Student: I have a 65-residue minibinder against an NADP-dependent oxidoreductase domain-containing protein from Dermacoccus abyssi, and I want to learn what improves it.
Target: MARLRDYRESGEVGRIGVNVESLEELRRALELTDLGYVQFPLGVADRALSGAREVLADRDVVVTTHATFAGGTVFEPTELNRQLVLLAHELGRANVADLCVAYSLGHPFVDSIAVGTRSNQQMIDDLAYCLNAPLTADEVALVDDRLASVLTS
Starting binder: MFRKYKEVIFQFSDPDYRAVSRYNLETGETTTVIQEREGNRIVRRTIIIDADGRETVDVEIEDLN

Co-folded model of the target and the binder:
């Protein structure tokens, strides 16, 4: 009955970190008395853990999310991308990358996100200007509502 | 504890690079620290972009002798 897939020791003495992929796995990870941080996917295209706030409650756990760009699929010429371009314009964001970063950081329980990069300078140049105000809760809800029919795959 | 910052951790395939950006929720200021190994030196760039979009860059160099 092992539900935890990955973990690693945190930077604090005696505290550990766990990667989870579901709310059930998150609940089980929180049974660990020495849990210092958790990592999980959260982005415009993957909202399975958007409900993590209730499960985390008042626990002193650092949250890092990944898959902000869904492996690059948010940039492919699809209906998802079309809606993200429109949403970015409507919400005053510079581009889809800005919107995706702001969306993930717009969840109060998220402390940080991790993004992968192939190009050291080019990525930093682009993303340094994407890190702006996170989306508000209302803006996150708007994105969720607009993408509900698109994310039926 | 109240969170004052949101953070973006850049994960590079090139081990000579590390970078983190932080957005200050109270001020709207973004601080990006880029650390690069160039031969026997570490070059650290700190880029600060304030809420008005004004950019300040500081560069530190540390020898690895």
């Amino acid at each position: 009955m092992a539900r935890l897939r990955d973990y690693r020791e945190s930077g604090e003495v005696g505290r550990i970190g766990v990667n989870v992929e579901s709310l059930e796995e998150l609940r089980r990870a929180l049974e660990l008395t020495d849990l210092g941080y958790v990592q999980f996917p959260l982005g415009v295209a993957d909202r399975a853990l958007s409900g993590a706030r209730e499960v985390l409650a008042d626990r002193d756990v650092v949250v890092t999310t990944h898959a902000t760009f869904a492996g690059g699929t948010v940039f492919e010429p699809t209906e998802l991308n079309r809606q993200l371009v429109l949403l970015a314009h409507e919400l005053g964001r510079a581009n889809v990358a800005d919107l995706c970063v702001a969306y993930s950081l717009g969840h109060p329980f998220v402390d940080s996100i991790a993004v992968g990069t192939r190009s050291n300078q080019q990525m930093i140049d682009d993303l340094a200007y994407c890190l702006n105000a996170p989306l508000t809760a209302d803006e996150v809800a708007l994105v969720d509502d607009r993408l509900a029919s698109v994310l039926t795959s | 504890m109240f969170r004052k910052y949101k953070e973006v951790i850049f994960q590079f395939s090139d081990p000579d690079y590390r970078a983190v950006s932080r957005y200050n929720l109270e001020t709207g200021e973004t601080t990006t620290v880029i650390q690069e190994r160039e031969g026997n030196r570490i070059v650290r760039r700190t880029i600060i972009i304030d809420a008005d979009g004004r950019e300040t860059v500081d560069v530190e160099i540390e020898d690895l002798n």
How does this design sit?

Tutor: Its first strand lies along the target stretch from D111 to T117. The backbones of binder E7, I9 and Q11 hydrogen-bond with the target there, extending its sheet. Binder V8 rests on the target's I113, V115 and L131, F10 on L127, and Y23 and L25 reach P134. At the polar edge, binder R3 forms a salt bridge with the target's D111. Everything here, poses and binding effects alike, is computed from structure, not measured.

Student: Claim: the D14L/L25M mutant and the baseline bind the target about equally. True or false? Both positions are in binder loops.

Tutor: False; the mutant is predicted to bind far worse, so the baseline stays. D14 only grazes the target's N120, while L25 covers P134. The mutant's pose is too uncertain to show what replaces those contacts, and with two swaps made together, neither can be blamed.

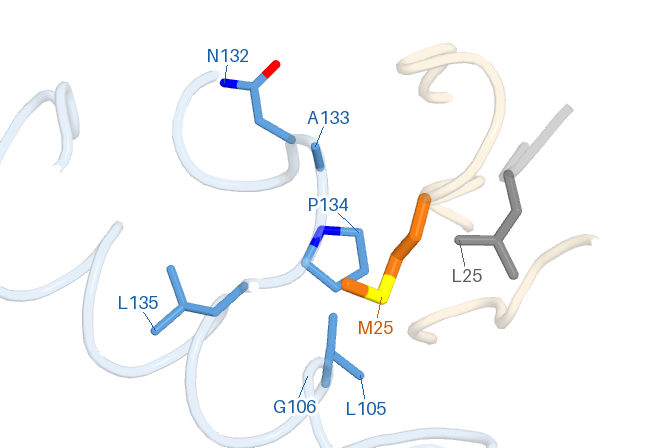
Close-up of L25M modelled onto the earlier pose, old side chain gray and new one orange, near the target's N132, A133 and P134 in blue. In every panel, a dashed line is a polar contact in that particular model; the description keeps to bonds found in a majority of the models.

Student: Tell me what Q35E does to predicted affinity for the target. It sits on strand 3 and adds a negative charge.

Tutor: Leaves it about unchanged, so the baseline stays. Neither Q35 nor E35 has a lasting contact with the target, which fits the flat result.

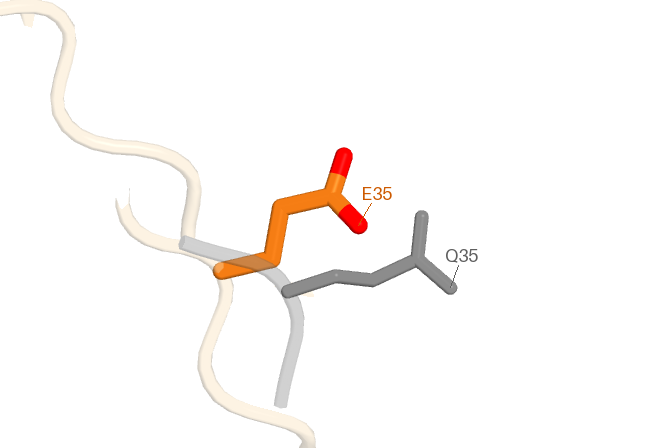
Close-up of Q35E, with no target residue near enough to be drawn.

Student: I'm planning to introduce F10W/Y23K, on strands 1 and 2. What happens to binding?

Tutor: Binding is predicted to increase, clearly, and this mutant becomes the baseline. F10 touches the target's L127; W10 also reaches V115, M123 and C130. K23 keeps Y23's contact with L131 but gives up N132, A133 and P134. The pose shifts too: binder F2 now meets the target's R53, P108 and F109, while L25 and T30 lose their contacts. The larger aromatic ring may help by covering more greasy surface, but the pair isn't separated here.

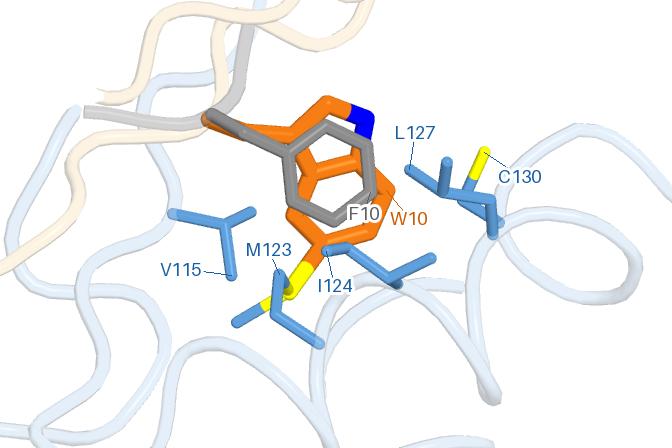
Close-up of F10W beside the target's V115, M123, I124, L127 and C130.

Student: Predict the consequence of Y5S for target engagement. That replaces a strand 1 aromatic with a small polar residue.

Tutor: Probably much weaker engagement; the baseline stays. Y5 lies against the target's D111, and the mutant has no dependable pose. A likely reason is that serine is too small to replace the ring's contact surface.

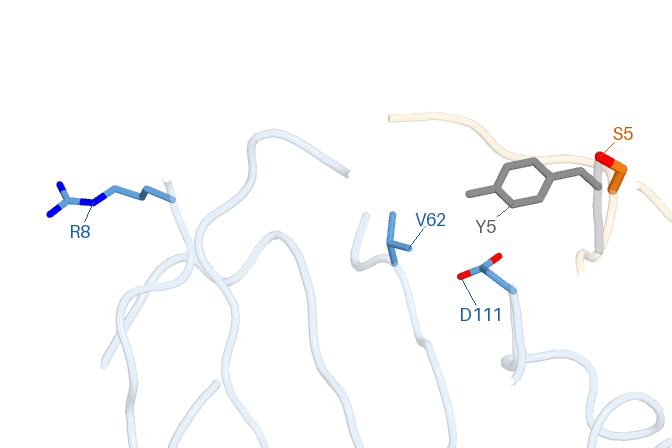
Close-up of Y5S near the target's R8, V62 and D111.

Student: What does Q35E do to the strength of the complex now that the baseline carries W10 and K23?

Tutor: It is predicted to strengthen it, plainly, and E35 joins the baseline. Yet residue 35 still doesn't touch the target. Elsewhere, binder R3 gains a hydrogen bond to the backbone of the target's V61, W10 touches T117 and F12 touches R118. In exchange, E7 loses a hydrogen bond to S112, W10 leaves M123 and F12 leaves N120. That mixed exchange doesn't clearly explain the gain, and the same swap was neutral on the starting design, so treat it as dependent on context.

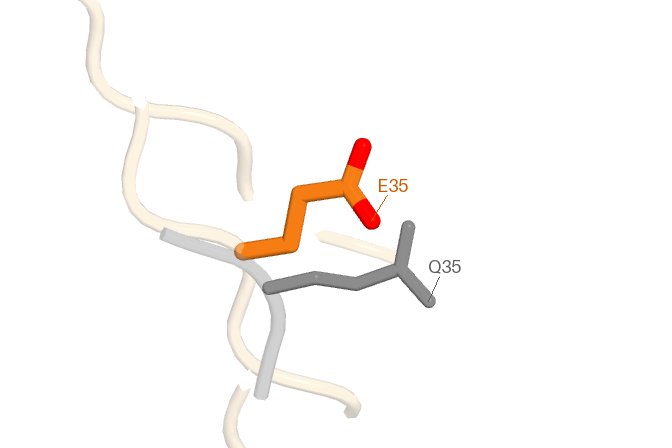
Close-up of Q35E in the later design, again with no target residue near enough to be drawn.

Student: Relative to the baseline, would I34T be expected to raise or lower binding to the target? This one is on strand 3.

Tutor: Lower it, most likely, and by a lot; the baseline stays. I34 packs against the target's I124, and the mutant's pose can't be trusted. Threonine is smaller and more polar, so it probably makes a poorer greasy partner for that isoleucine.

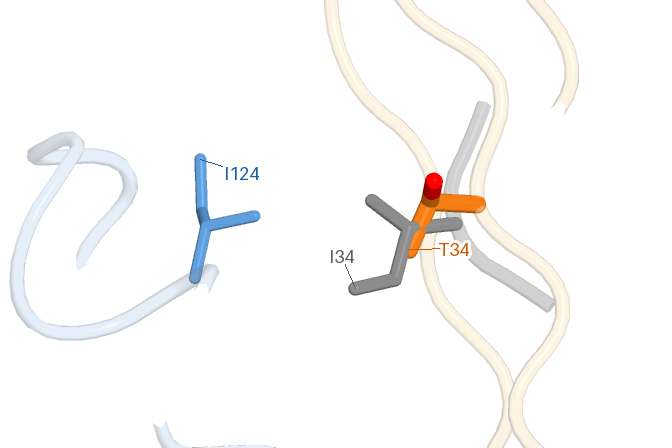
Close-up of I34T modelled onto the earlier pose, beside the target's I124.

Student: Claim: the W10Y mutant and the baseline bind the target about equally. True or false?

Tutor: False; the mutant is predicted to bind worse, so W10 stays. Y10 keeps T117 and L127 and gains I124, plus hydrogen bonds to the backbone of the target's I124 and A128. But it loses V115 and C130, and the shifted pose costs binder Y17 its contact with I124. The smaller ring probably covers too little greasy surface for the new hydrogen bonds to make up the difference.

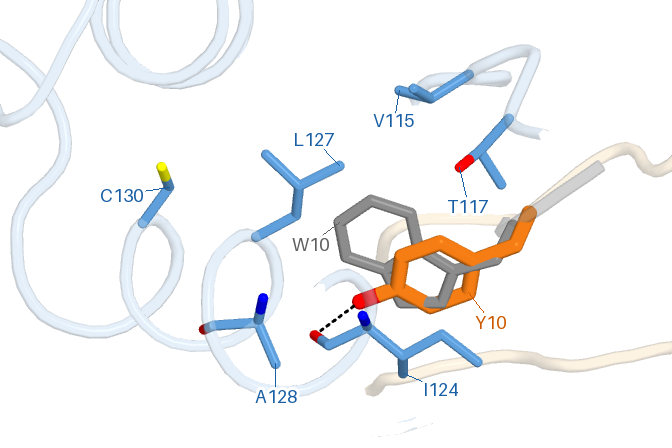
Close-up of W10Y among the target's V115, T117, I124, L127, A128 and C130.

Student: Tell me what E7D does to predicted affinity. The charge stays, but the side chain is shorter.

Tutor: Lowers it, by a large margin; the baseline stays. Surprisingly, D7 keeps the backbone hydrogen bonds with the target's D111 and I113 and the contact with S112. What disappears is binder F2's contact with R53, P108 and F109. Since charge is preserved, the lost length is the likelier culprit, though the local contacts don't show how.

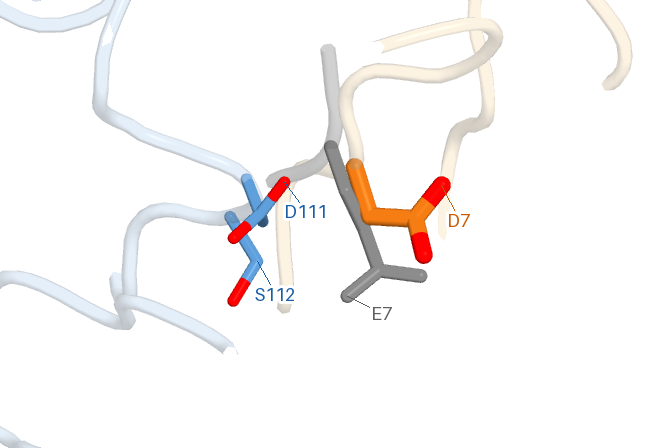
Close-up of E7D at the target's D111 and S112.

Student: I'm planning to introduce V8I/R45K, on strands 1 and 4. What happens to binding?

Tutor: Binding is predicted to decrease sharply, so neither swap is kept. I8 holds V8's contacts with the target's I113, V115 and L131 and adds C130. R45 has a salt bridge with the target's D125, whereas K45 has no lasting contact. F2 again loses R53, P108 and F109. The missing salt bridge may contribute, but the two swaps aren't separated.

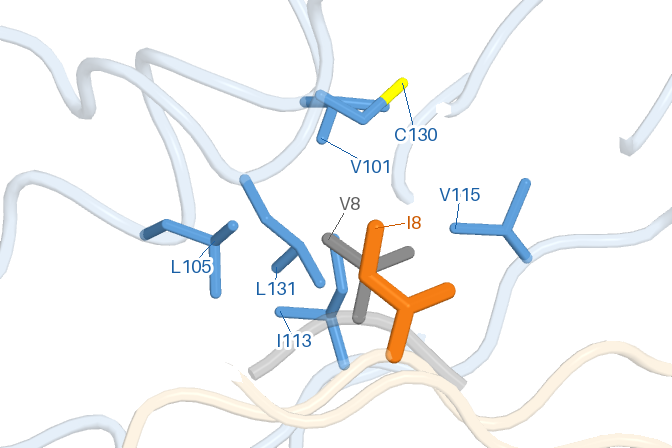
Close-up of V8I beside the target's V101, L105, I113, V115, C130 and L131.

Student: Predict the consequence of E7D/W10Y for target engagement.

Tutor: Probably much weaker engagement; the baseline stays. D7 again matches E7's direct contacts, while Y10 keeps only V115 and L127, giving up T117 and C130. F2's contacts vanish as well. Each swap is already predicted to hurt alone, so a poor result together is no surprise.

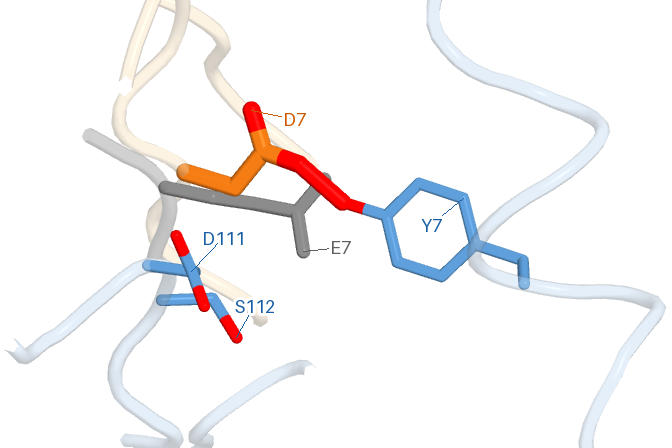
Close-up of E7D from the double mutant, near the target's Y7, D111 and S112.

Student: What does E7D/V8I do to the strength of the complex?

Tutor: It is predicted to weaken it greatly, and the baseline stays. D7 keeps its contacts once more. I8 touches I113, V115 and C130 but not L131, and W10 and F12 shift onto the target's M123. F2 comes away from R53, P108 and F109. E7D alone already gives a large predicted loss, so this pair can't tell us what V8I adds.

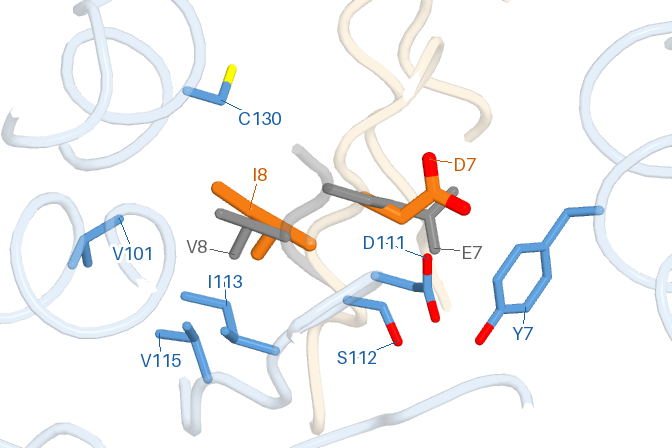
Close-up of E7D and V8I near the target's D111, S112, I113, V115 and C130.

Student: Relative to the baseline, would E7L/E55D be expected to raise or lower binding? The first swap removes a charge; the second, on strand 5, shortens an acid.

Tutor: Lower it, most likely, and heavily; the baseline stays. L7 retains the backbone bonds with the target's D111 and I113 and the contact with S112. D55 keeps E55's hydrogen bond to Y129 and also packs against it. Binder R3 loses V62, and S21 and K23 lose L131. Leucine's lack of charge could matter at this polar spot, but the contacts don't settle it, and E55D came along too.

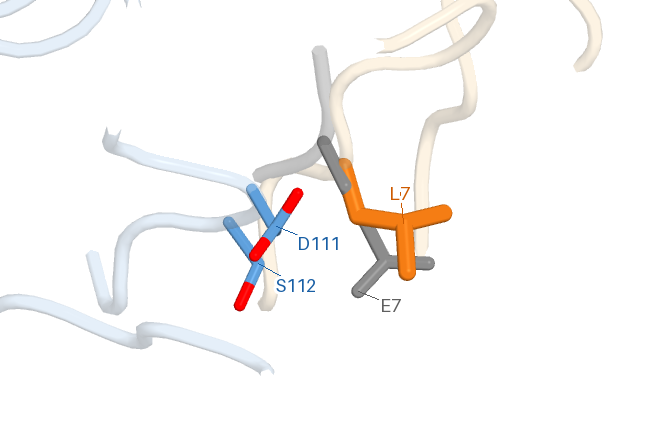
Close-up of E7L at the target's D111 and S112.

Student: Claim: the V33I mutant and the baseline bind the target about equally. True or false? It is a slightly larger greasy residue on strand 3.

Tutor: True, about equally, by prediction; the baseline stays. Neither V33 nor I33 makes a lasting contact with the target, so a small change in size there has little to act on.

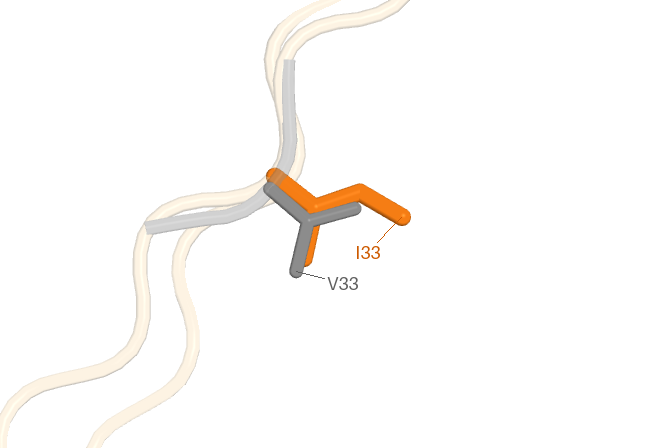
Close-up of V33I, with no target residue near enough to be drawn.

Student: Tell me what E7P/E36N does to predicted affinity.

Tutor: Lowers it, by a large margin; the baseline stays. E7 pairs through its backbone with the target's D111 and I113, while E36 has no lasting target contact. The mutant's pose is unreliable. Proline generally suits a paired strand poorly, so E7P is the natural suspect, though E36N isn't ruled out.

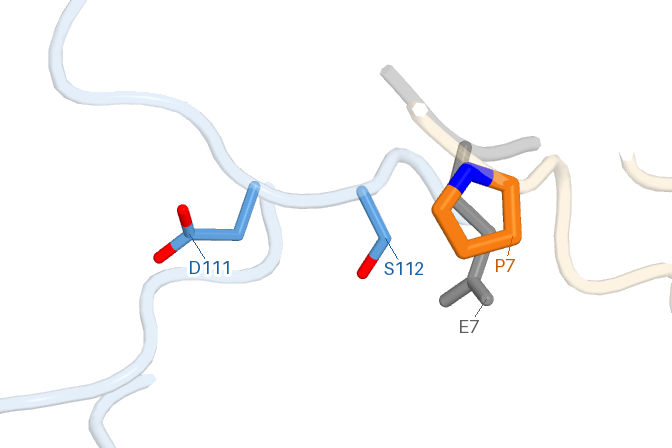
Close-up of E7P at the target's D111 and S112.

Student: I'm planning to introduce Y17I, on strand 2. What happens to binding?

Tutor: Binding is predicted to decrease, plainly, so Y17 stays. Y17 touches the target's S119 and I124; I17 keeps only I124. F2 also loses R53, P108 and F109. Isoleucine stays greasy but lacks the ring, which probably costs the reach to S119.

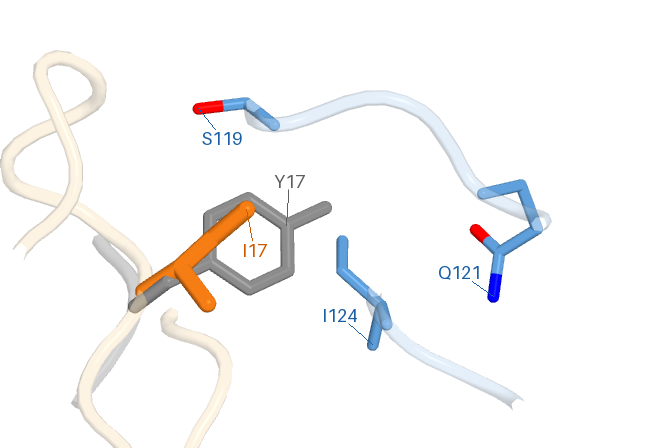
Close-up of Y17I near the target's S119, Q121 and I124.

Student: Predict the consequence of V8Y for target engagement.

Tutor: Probably much weaker engagement; the baseline stays. V8 packs against the target's I113, V115 and L131, and the mutant has no trustworthy pose. Tyrosine is probably too bulky for the space that valine fills.

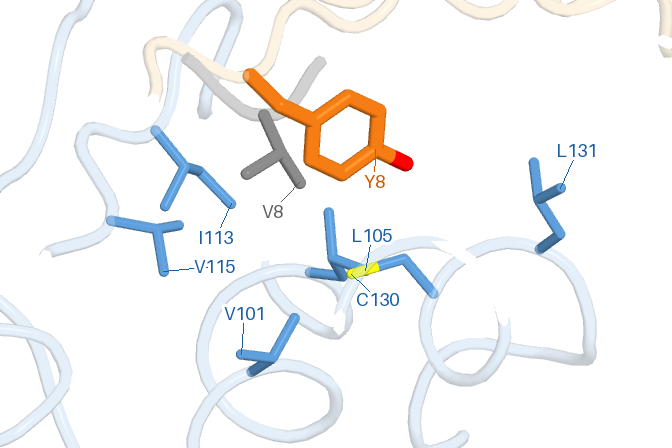
Close-up of V8Y among the target's V101, L105, I113, V115, C130 and L131.

Student: What does Y5R do to the strength of the complex? It places a positive charge close to an acidic residue of the target.

Tutor: It is predicted to weaken it greatly, so Y5 stays. Y5 lies against that acid, D111, and the mutant's pose is unreliable. Binder R3 already forms a salt bridge with D111, so a second positive charge probably doesn't make up for the lost ring.

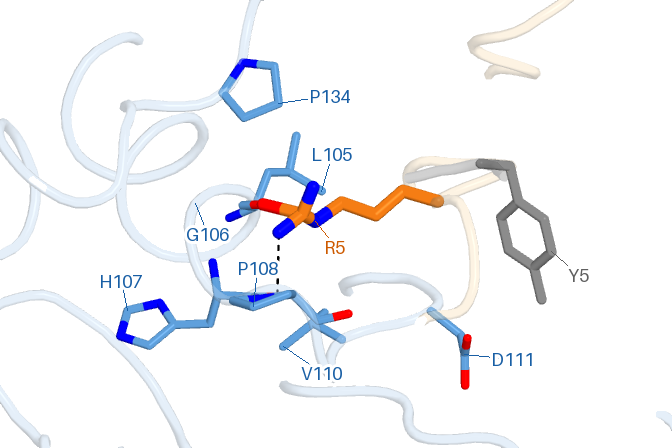
Close-up of Y5R near the target's L105, H107, P108, V110 and D111.

Student: So which design finishes best?

Tutor: The one carrying F10W/Y23K/Q35E, predicted to bind far better than the start.
Final binder: MFRKYKEVIWQFSDPDYRAVSRKNLETGETTTVIEEREGNRIVRRTIIIDADGRETVDVEIEDLN

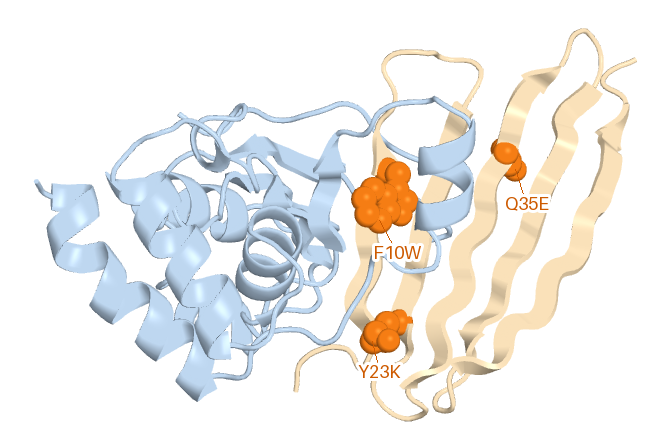
The whole final complex, target pale blue and binder pale orange, with the side chains that differ from the start as orange spheres.

Student: What does this target want from a binder, then?

Tutor: The predictions favor a first strand that pairs with the target from D111 to T117 and carries the right side chains. Position 5 wants tyrosine against D111; serine and arginine both fare far worse. Position 7 wants glutamate: aspartate alone is costly, and leucine and proline fail too, though each came with another swap. Position 8 suits compact valine; tyrosine is too much, and isoleucine was never tried alone. Position 10 favors tryptophan over tyrosine, against the greasy patch of V115, L127 and C130.

Around that strand, keep tyrosine at 17 and isoleucine at 34, both facing I124. R3 and R45 offer positive charge to the target's acids, D60 and D111 for the first and D125 for the second, though R45 was tested only alongside V8I. K23 was never separated from W10, and E35 helps only in the later design, for reasons the contacts don't reveal. Position 33 tolerates a small change.

Watch F2 as well. Its contacts with R53, P108 and F109 vanish in several of the weaker mutants, though not all, so they are a useful sign rather than a proven cause. Above all, avoid shrinking the aromatics at 5 and 10, and don't assume that keeping the direct contacts keeps the binding: E7D keeps them and is still predicted to lose badly.